Designing a Minibinder for a Leptospira DUF1554 Protein

The target was a DUF1554 domain-containing protein from Leptospira, or possibly one domain of it: MFLSSSTRSGRIGIGGVAGADAVCNADSNRLQDKTYKAMVTVSGVREALGNPTGTMTYTDWVLKANTFYSNSTDTANTTGSTTTSNRIFRDSNTTMQMNFALGTNGTRFWTGMTITGGNLVNSSDNCTNWTITNAGINGVTGLVGASTTTLVDTTTDTCNVTKSIVCVEQ

The starting design was a minibinder of 75 residues: GKVLEFLDVGLRNIILGVEYDFDKKIVTFRNYWKDKNGKPIEDEPIAEATMPLSDADEEEKEVVEEAIELARRRQ

The site on the target centred on a helix bearing A18, A22, N25 and A26. The loop before it supplied the charged R11, the hydrophobic I14 and the accessible backbone of G15, while the loop after it supplied D27, S28 and R30. The binder met this surface with several strands, two loops and a helix. All structures and binding outcomes described here were predicted by computer, and none was measured. Each candidate was made from the working design, the best one found up to that point, and compared with it.

The first candidate, L11→S/R12→D, was far inferior to the starting design by the score. Binder L11 had rested against target A22 and A26, while its loop neighbour R12 had hydrogen-bonded to the backbone of target D27 and touched S28. The mutant could not be placed reliably on the target, so its contacts were unknown. Loss of hydrophobic cover for the alanines was a plausible cause, but the two effects could not be separated.

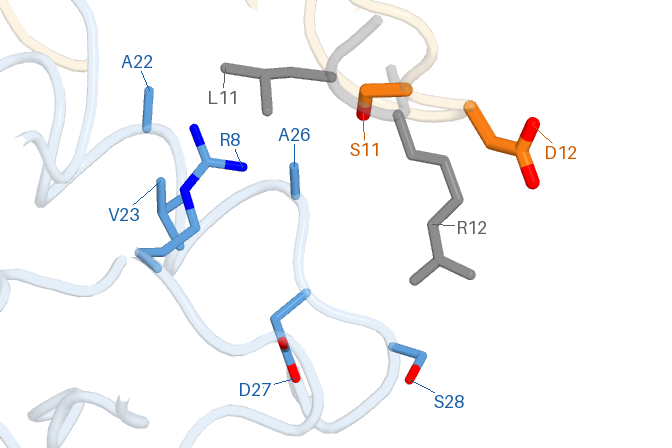
Binder L11→S/R12→D near target A22, A26, D27 and S28, with old side chains gray, new ones orange and target residues blue. These views use one predicted model apiece and draw its polar contacts as dashes; the text goes by what most predictions agree on, which may be fewer bonds.

The mutation A47→S, in the binder's fourth strand, was predicted to stabilize the complex. Alanine had lain against target A18, and serine kept that contact while adding a hydrogen bond to the A18 backbone. Serine is only a hydroxyl larger, which probably let it reach a polar partner without disturbing a close fit. This candidate became the working design.

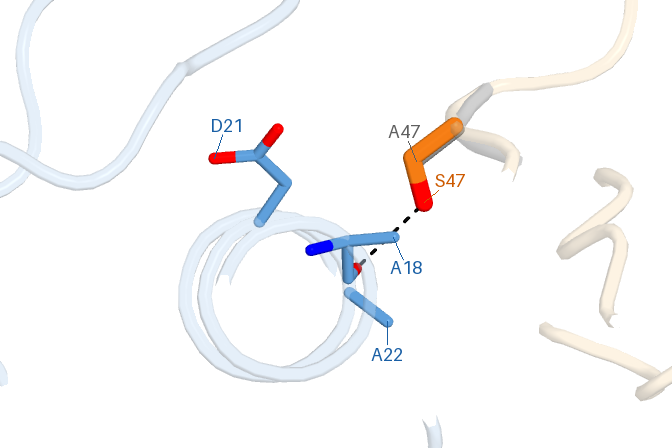
Binder A47→S with target A18, D21 and A22.

For R12→A/E60→K, the predicted effect was strongly negative. Binder A12 only grazed target A26 and lacked arginine's hydrogen bond to D27. In the binder helix, E60 had touched target I14 and hydrogen-bonded to the G15 backbone, whereas lysine found no lasting partner. The binder shifted, making some new contacts but losing those between its S47 and target A18. A lysine side chain cannot replace glutamate as a hydrogen-bond acceptor, which may have contributed, although neither mutation was tested alone.

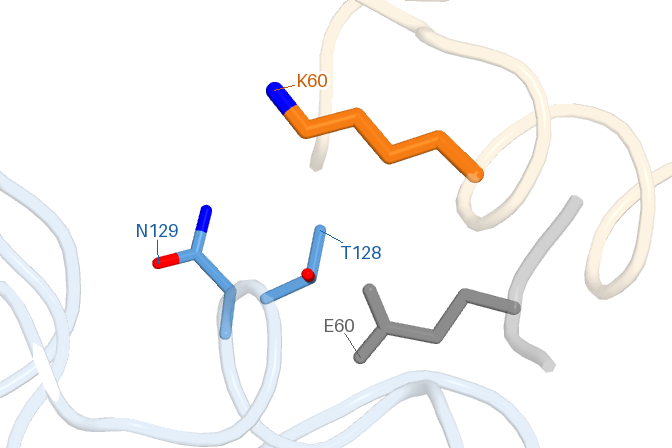
Binder E60→K with target T128 and N129, the old binder superimposed on the new pose.

The pair L11→M/R12→G was predicted to destabilize the complex greatly. Binder M11 retained the contacts with target A22 and A26 and even reached V23, while G12 gave up the hydrogen bond to target D27 and made no consistent contact. These changes did not readily explain so large an effect. Glycine may have loosened the loop, or the flexible methionine may have fitted less well than leucine.

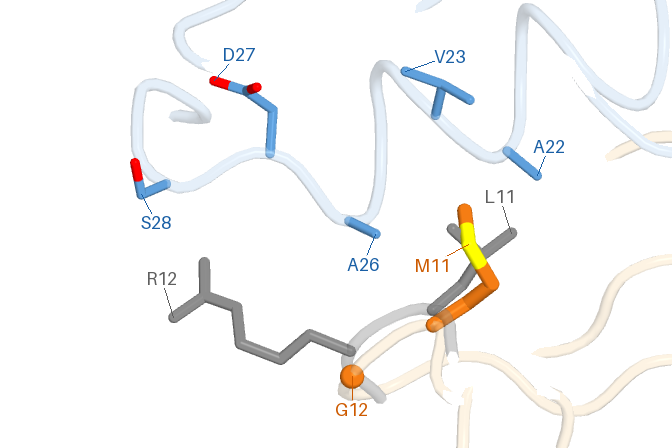
Binder L11→M/R12→G with target A22, V23, A26, D27 and S28.

In the binder's second strand, I14→V gave a candidate that was far inferior by the score. Isoleucine had spanned target A22, N25 and A26, but valine reached only the last two. A new contact between binder F29 and target G15 evidently did not compensate. Because alanine projects so little from a helix, the binder probably needed the extra carbon of isoleucine to close the gap to A22.

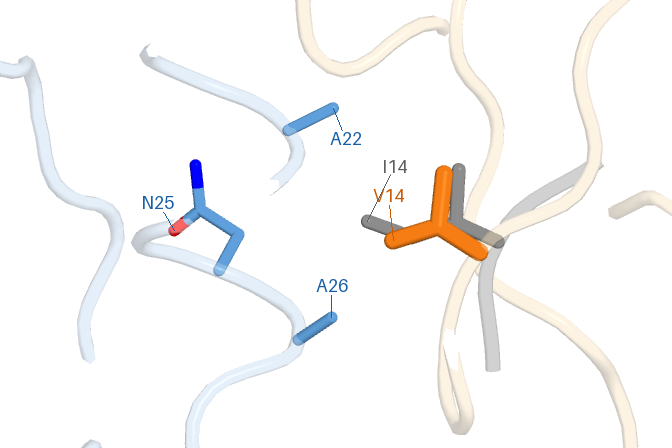
Binder I14→V with target A22, N25 and A26.

The loop mutation D57→Y had a large negative predicted effect. Binder D57 had formed a salt bridge with target R11 and touched T131, whereas tyrosine had no stable contact with the target. The neighbouring acids also rearranged: binder E59 lost its salt bridge to R11, and binder E60 gained one. The result suggested that this arginine was best met by a cluster of carboxylates, in which a neutral ring was a poor substitute.

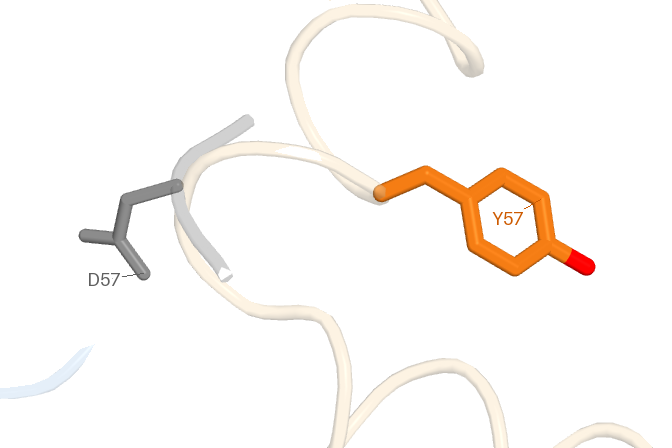
Binder D57→Y, the old binder superimposed on the new pose, with no target residue near enough to be drawn.

With F29→D, in the third strand, the complex was predicted to be much less stable. The phenylalanine had leaned on target I14, while aspartate lay against A18 instead. Binder S47 exchanged its hold on target A18 for a hydrogen bond to D21, and binder R12 lost its bond to target D27. Despite new hydrophobic contacts elsewhere, placing a charge where an aromatic ring had covered a nonpolar side chain was probably costly, since a carboxylate gives up its surrounding water reluctantly.

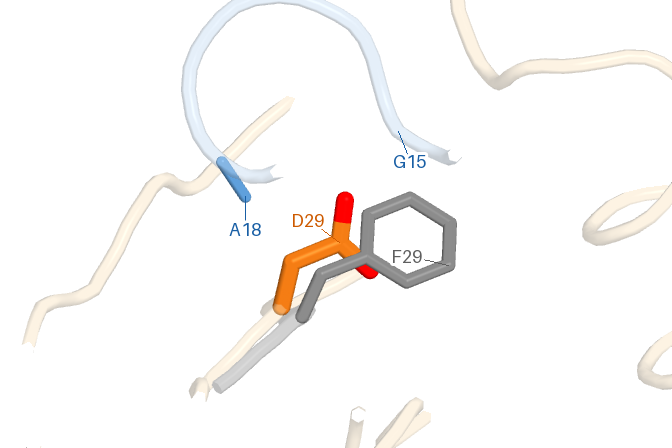
Binder F29→D with target G15 and A18, the old binder superimposed on the new pose.

The candidate S54→E/V63→L was superior by the score. Binder position 54, in a loop, had no persistent contact with the target before or after. In the binder helix, V63 had scarcely reached target I14, and the longer leucine settled against it. Fuller burial of I14 was the likelier explanation, though a contribution from E54 could not be excluded. The gain came despite the loss of the hydrogen bond from binder R12 to target D27 and the contact from binder D57 to target T131. Both mutations joined S47 in the working design.

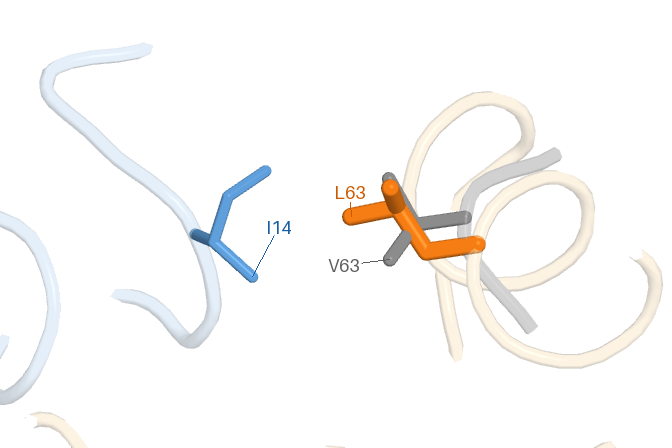
Binder V63→L with target I14.

The predicted effect of E42→G/S47→A was negative. Neither glutamate nor glycine at binder position 42 engaged the target steadily. Returning position 47 to alanine preserved contact with target A18 but removed the backbone hydrogen bond and a contact with D21. This agreed with the earlier advantage of serine, although a more flexible loop at G42 might also have played a part.

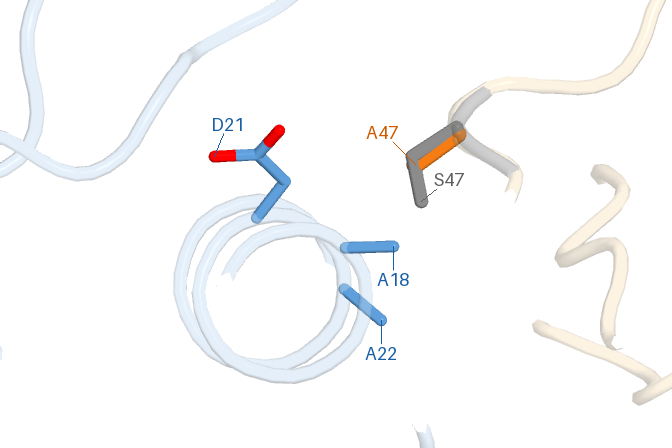
Binder S47→A with target A18, D21 and A22.

Combining L16→E/E59→L was predicted to destabilize the complex severely. Binder L16 had contacted target I14, and binder E59 had lain against both I14 and R11, forming a salt bridge with the latter. No dependable arrangement emerged for the mutant complex. One mutation put a charge beside a hydrophobic residue and the other removed a charge from beside an arginine, so either or both could have been responsible.

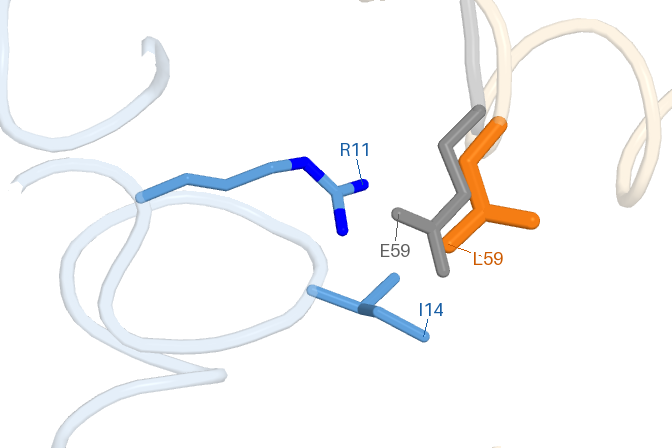
Binder E59→L with target R11 and I14.

The third-strand mutation W33→E was inferior by the score. Tryptophan had stretched across target N25 and R30. Glutamate formed a salt bridge with R30 but left N25, and elsewhere binder N31 gained a hydrogen bond to the backbone of target A18 while binder I14 lost contact with target A22. The new polar interactions, which must compete with water, apparently did not repay the loss of a broad ring and the packing nearby.

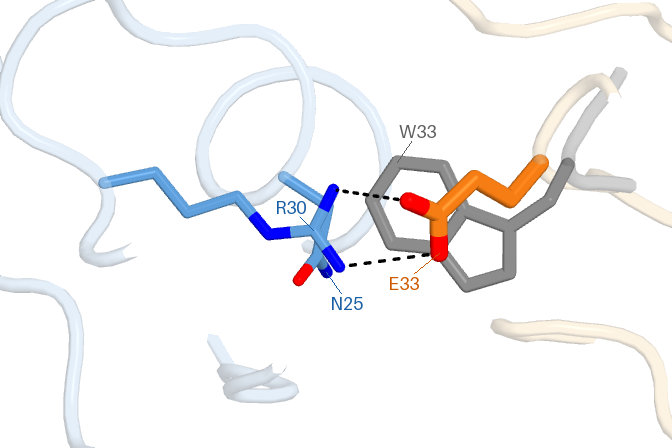
Binder W33→E with target N25 and R30.

For L11→R, the predicted effect was large and negative. The binder's new arginine gave up leucine's contacts with target A22 and A26 and came close to target R8, another positive charge. Binder I14 also lost contact with target A22. Charge repulsion and poorer coverage of the helix probably acted together.

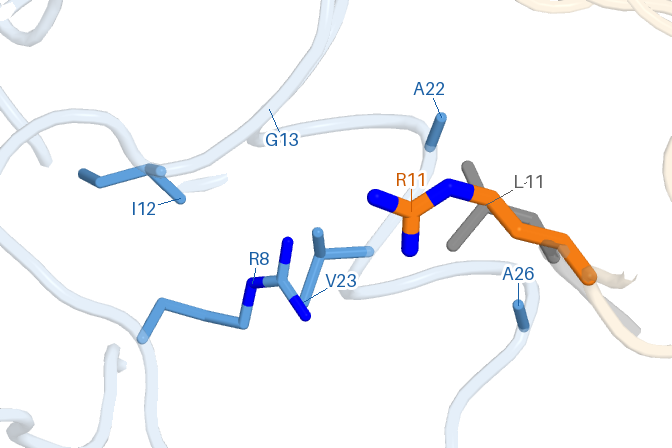
Binder L11→R with target R8, A22, V23, A26 and nearby loop residues.

The mutation N31→Y, in the third strand, had a positive predicted effect. Asparagine had touched only target A22. Tyrosine extended across target I14, A18, G19 and A22 and hydrogen-bonded to the I14 backbone. In addition, binder L11 reached target V23, and binder E60 formed a salt bridge with target R11. The small alanines and glycine probably left room for a flat ring, whose hydroxyl could then reach the adjoining loop. Y31 was carried into the working design.

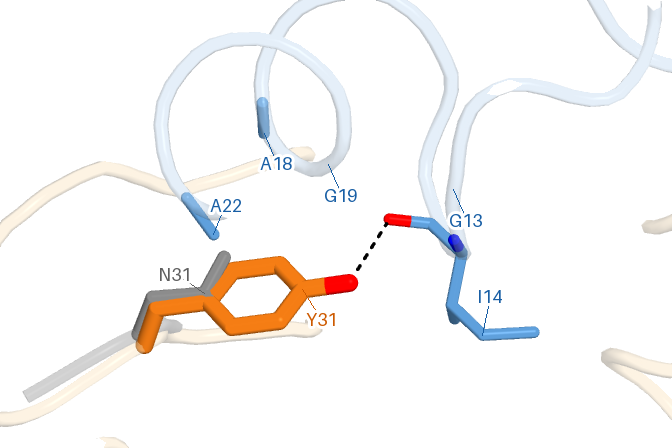
Binder N31→Y with target G13, I14, A18, G19 and A22.

In the fourth strand, A49→G was predicted to destabilize the complex. The alanine had sat against target G15, whereas glycine only brushed G15 and A18. Binder F29 and M51 picked up contacts with G15, but binder L11 lost its contact with target V23. Removing the methyl group may have loosened a snug fit, and glycine also tends to weaken a strand.

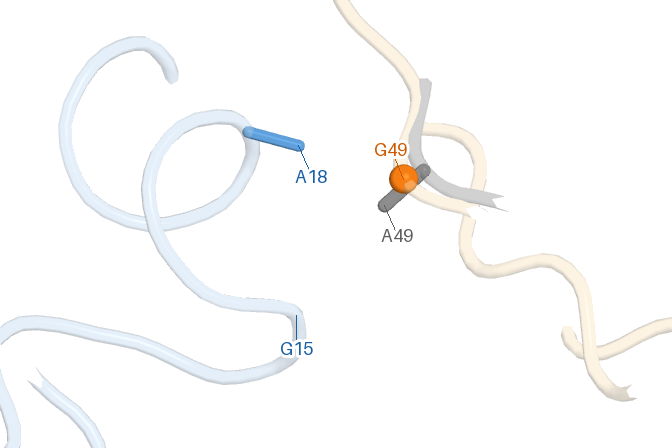
Binder A49→G with target G15 and A18.

On its own, R12→D had an essentially neutral predicted effect, and the working design was retained. By this stage binder R12 only skimmed target A26 and S28, and aspartate likewise made just a glancing contact with A26. Tolerance of a charge reversal suggested that L11→S had been the more damaging half of the first candidate. That inference was tentative, because R12 had still made its backbone hydrogen bond in the starting design.

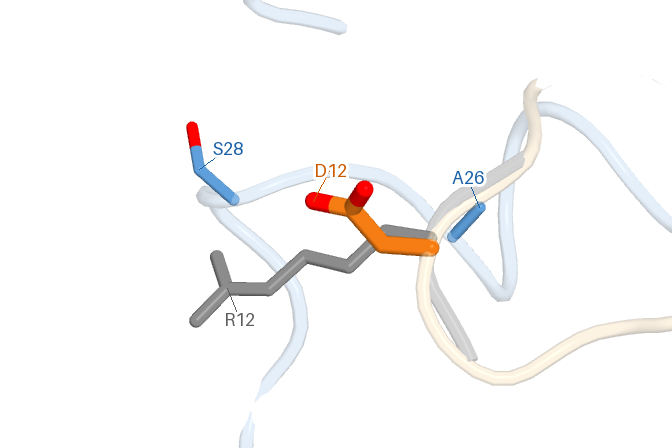
Binder R12→D with target A26 and S28.

The best design overall carried N31→Y/A47→S/S54→E/V63→L. It was far superior to the starting design by the score, and its interface was predicted with confidence.

Its sequence was: GKVLEFLDVGLRNIILGVEYDFDKKIVTFRYYWKDKNGKPIEDEPISEATMPLEDADEEEKELVEEAIELARRRQ

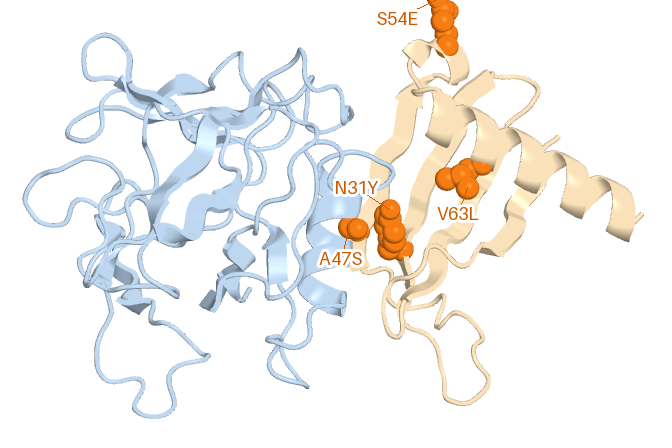
The whole final complex, with the target pale blue, the binder pale orange and the side chains that differ from the start shown as orange spheres.

Taken together, the predictions favored a binder that covered the target's alanine-rich helix with substantial nonpolar side chains. Binder L11 and I14 lay over target A22 and A26, binder W33 spanned target N25 and R30, and binder Y31 bridged the helix and the preceding loop. Target I14 was best surrounded by hydrophobic groups, supplied by binder L16, F29, Y31 and L63. Small residues suited the fourth strand, with binder S47 against target A18 and binder A49 against target G15.

Polar groups were favored where they had a partner and cost no packing. Binder Y31, S47 and E60 hydrogen-bonded to the target backbone, and the binder acids D57, E59 and E60 gathered around target R11. The predictions argued against putting charges at binder positions 11, 29 and 33, shortening binder I14 or A49, and breaking up the acidic cluster. Binder position 12, at the edge of the final interface, accepted either arginine or aspartate.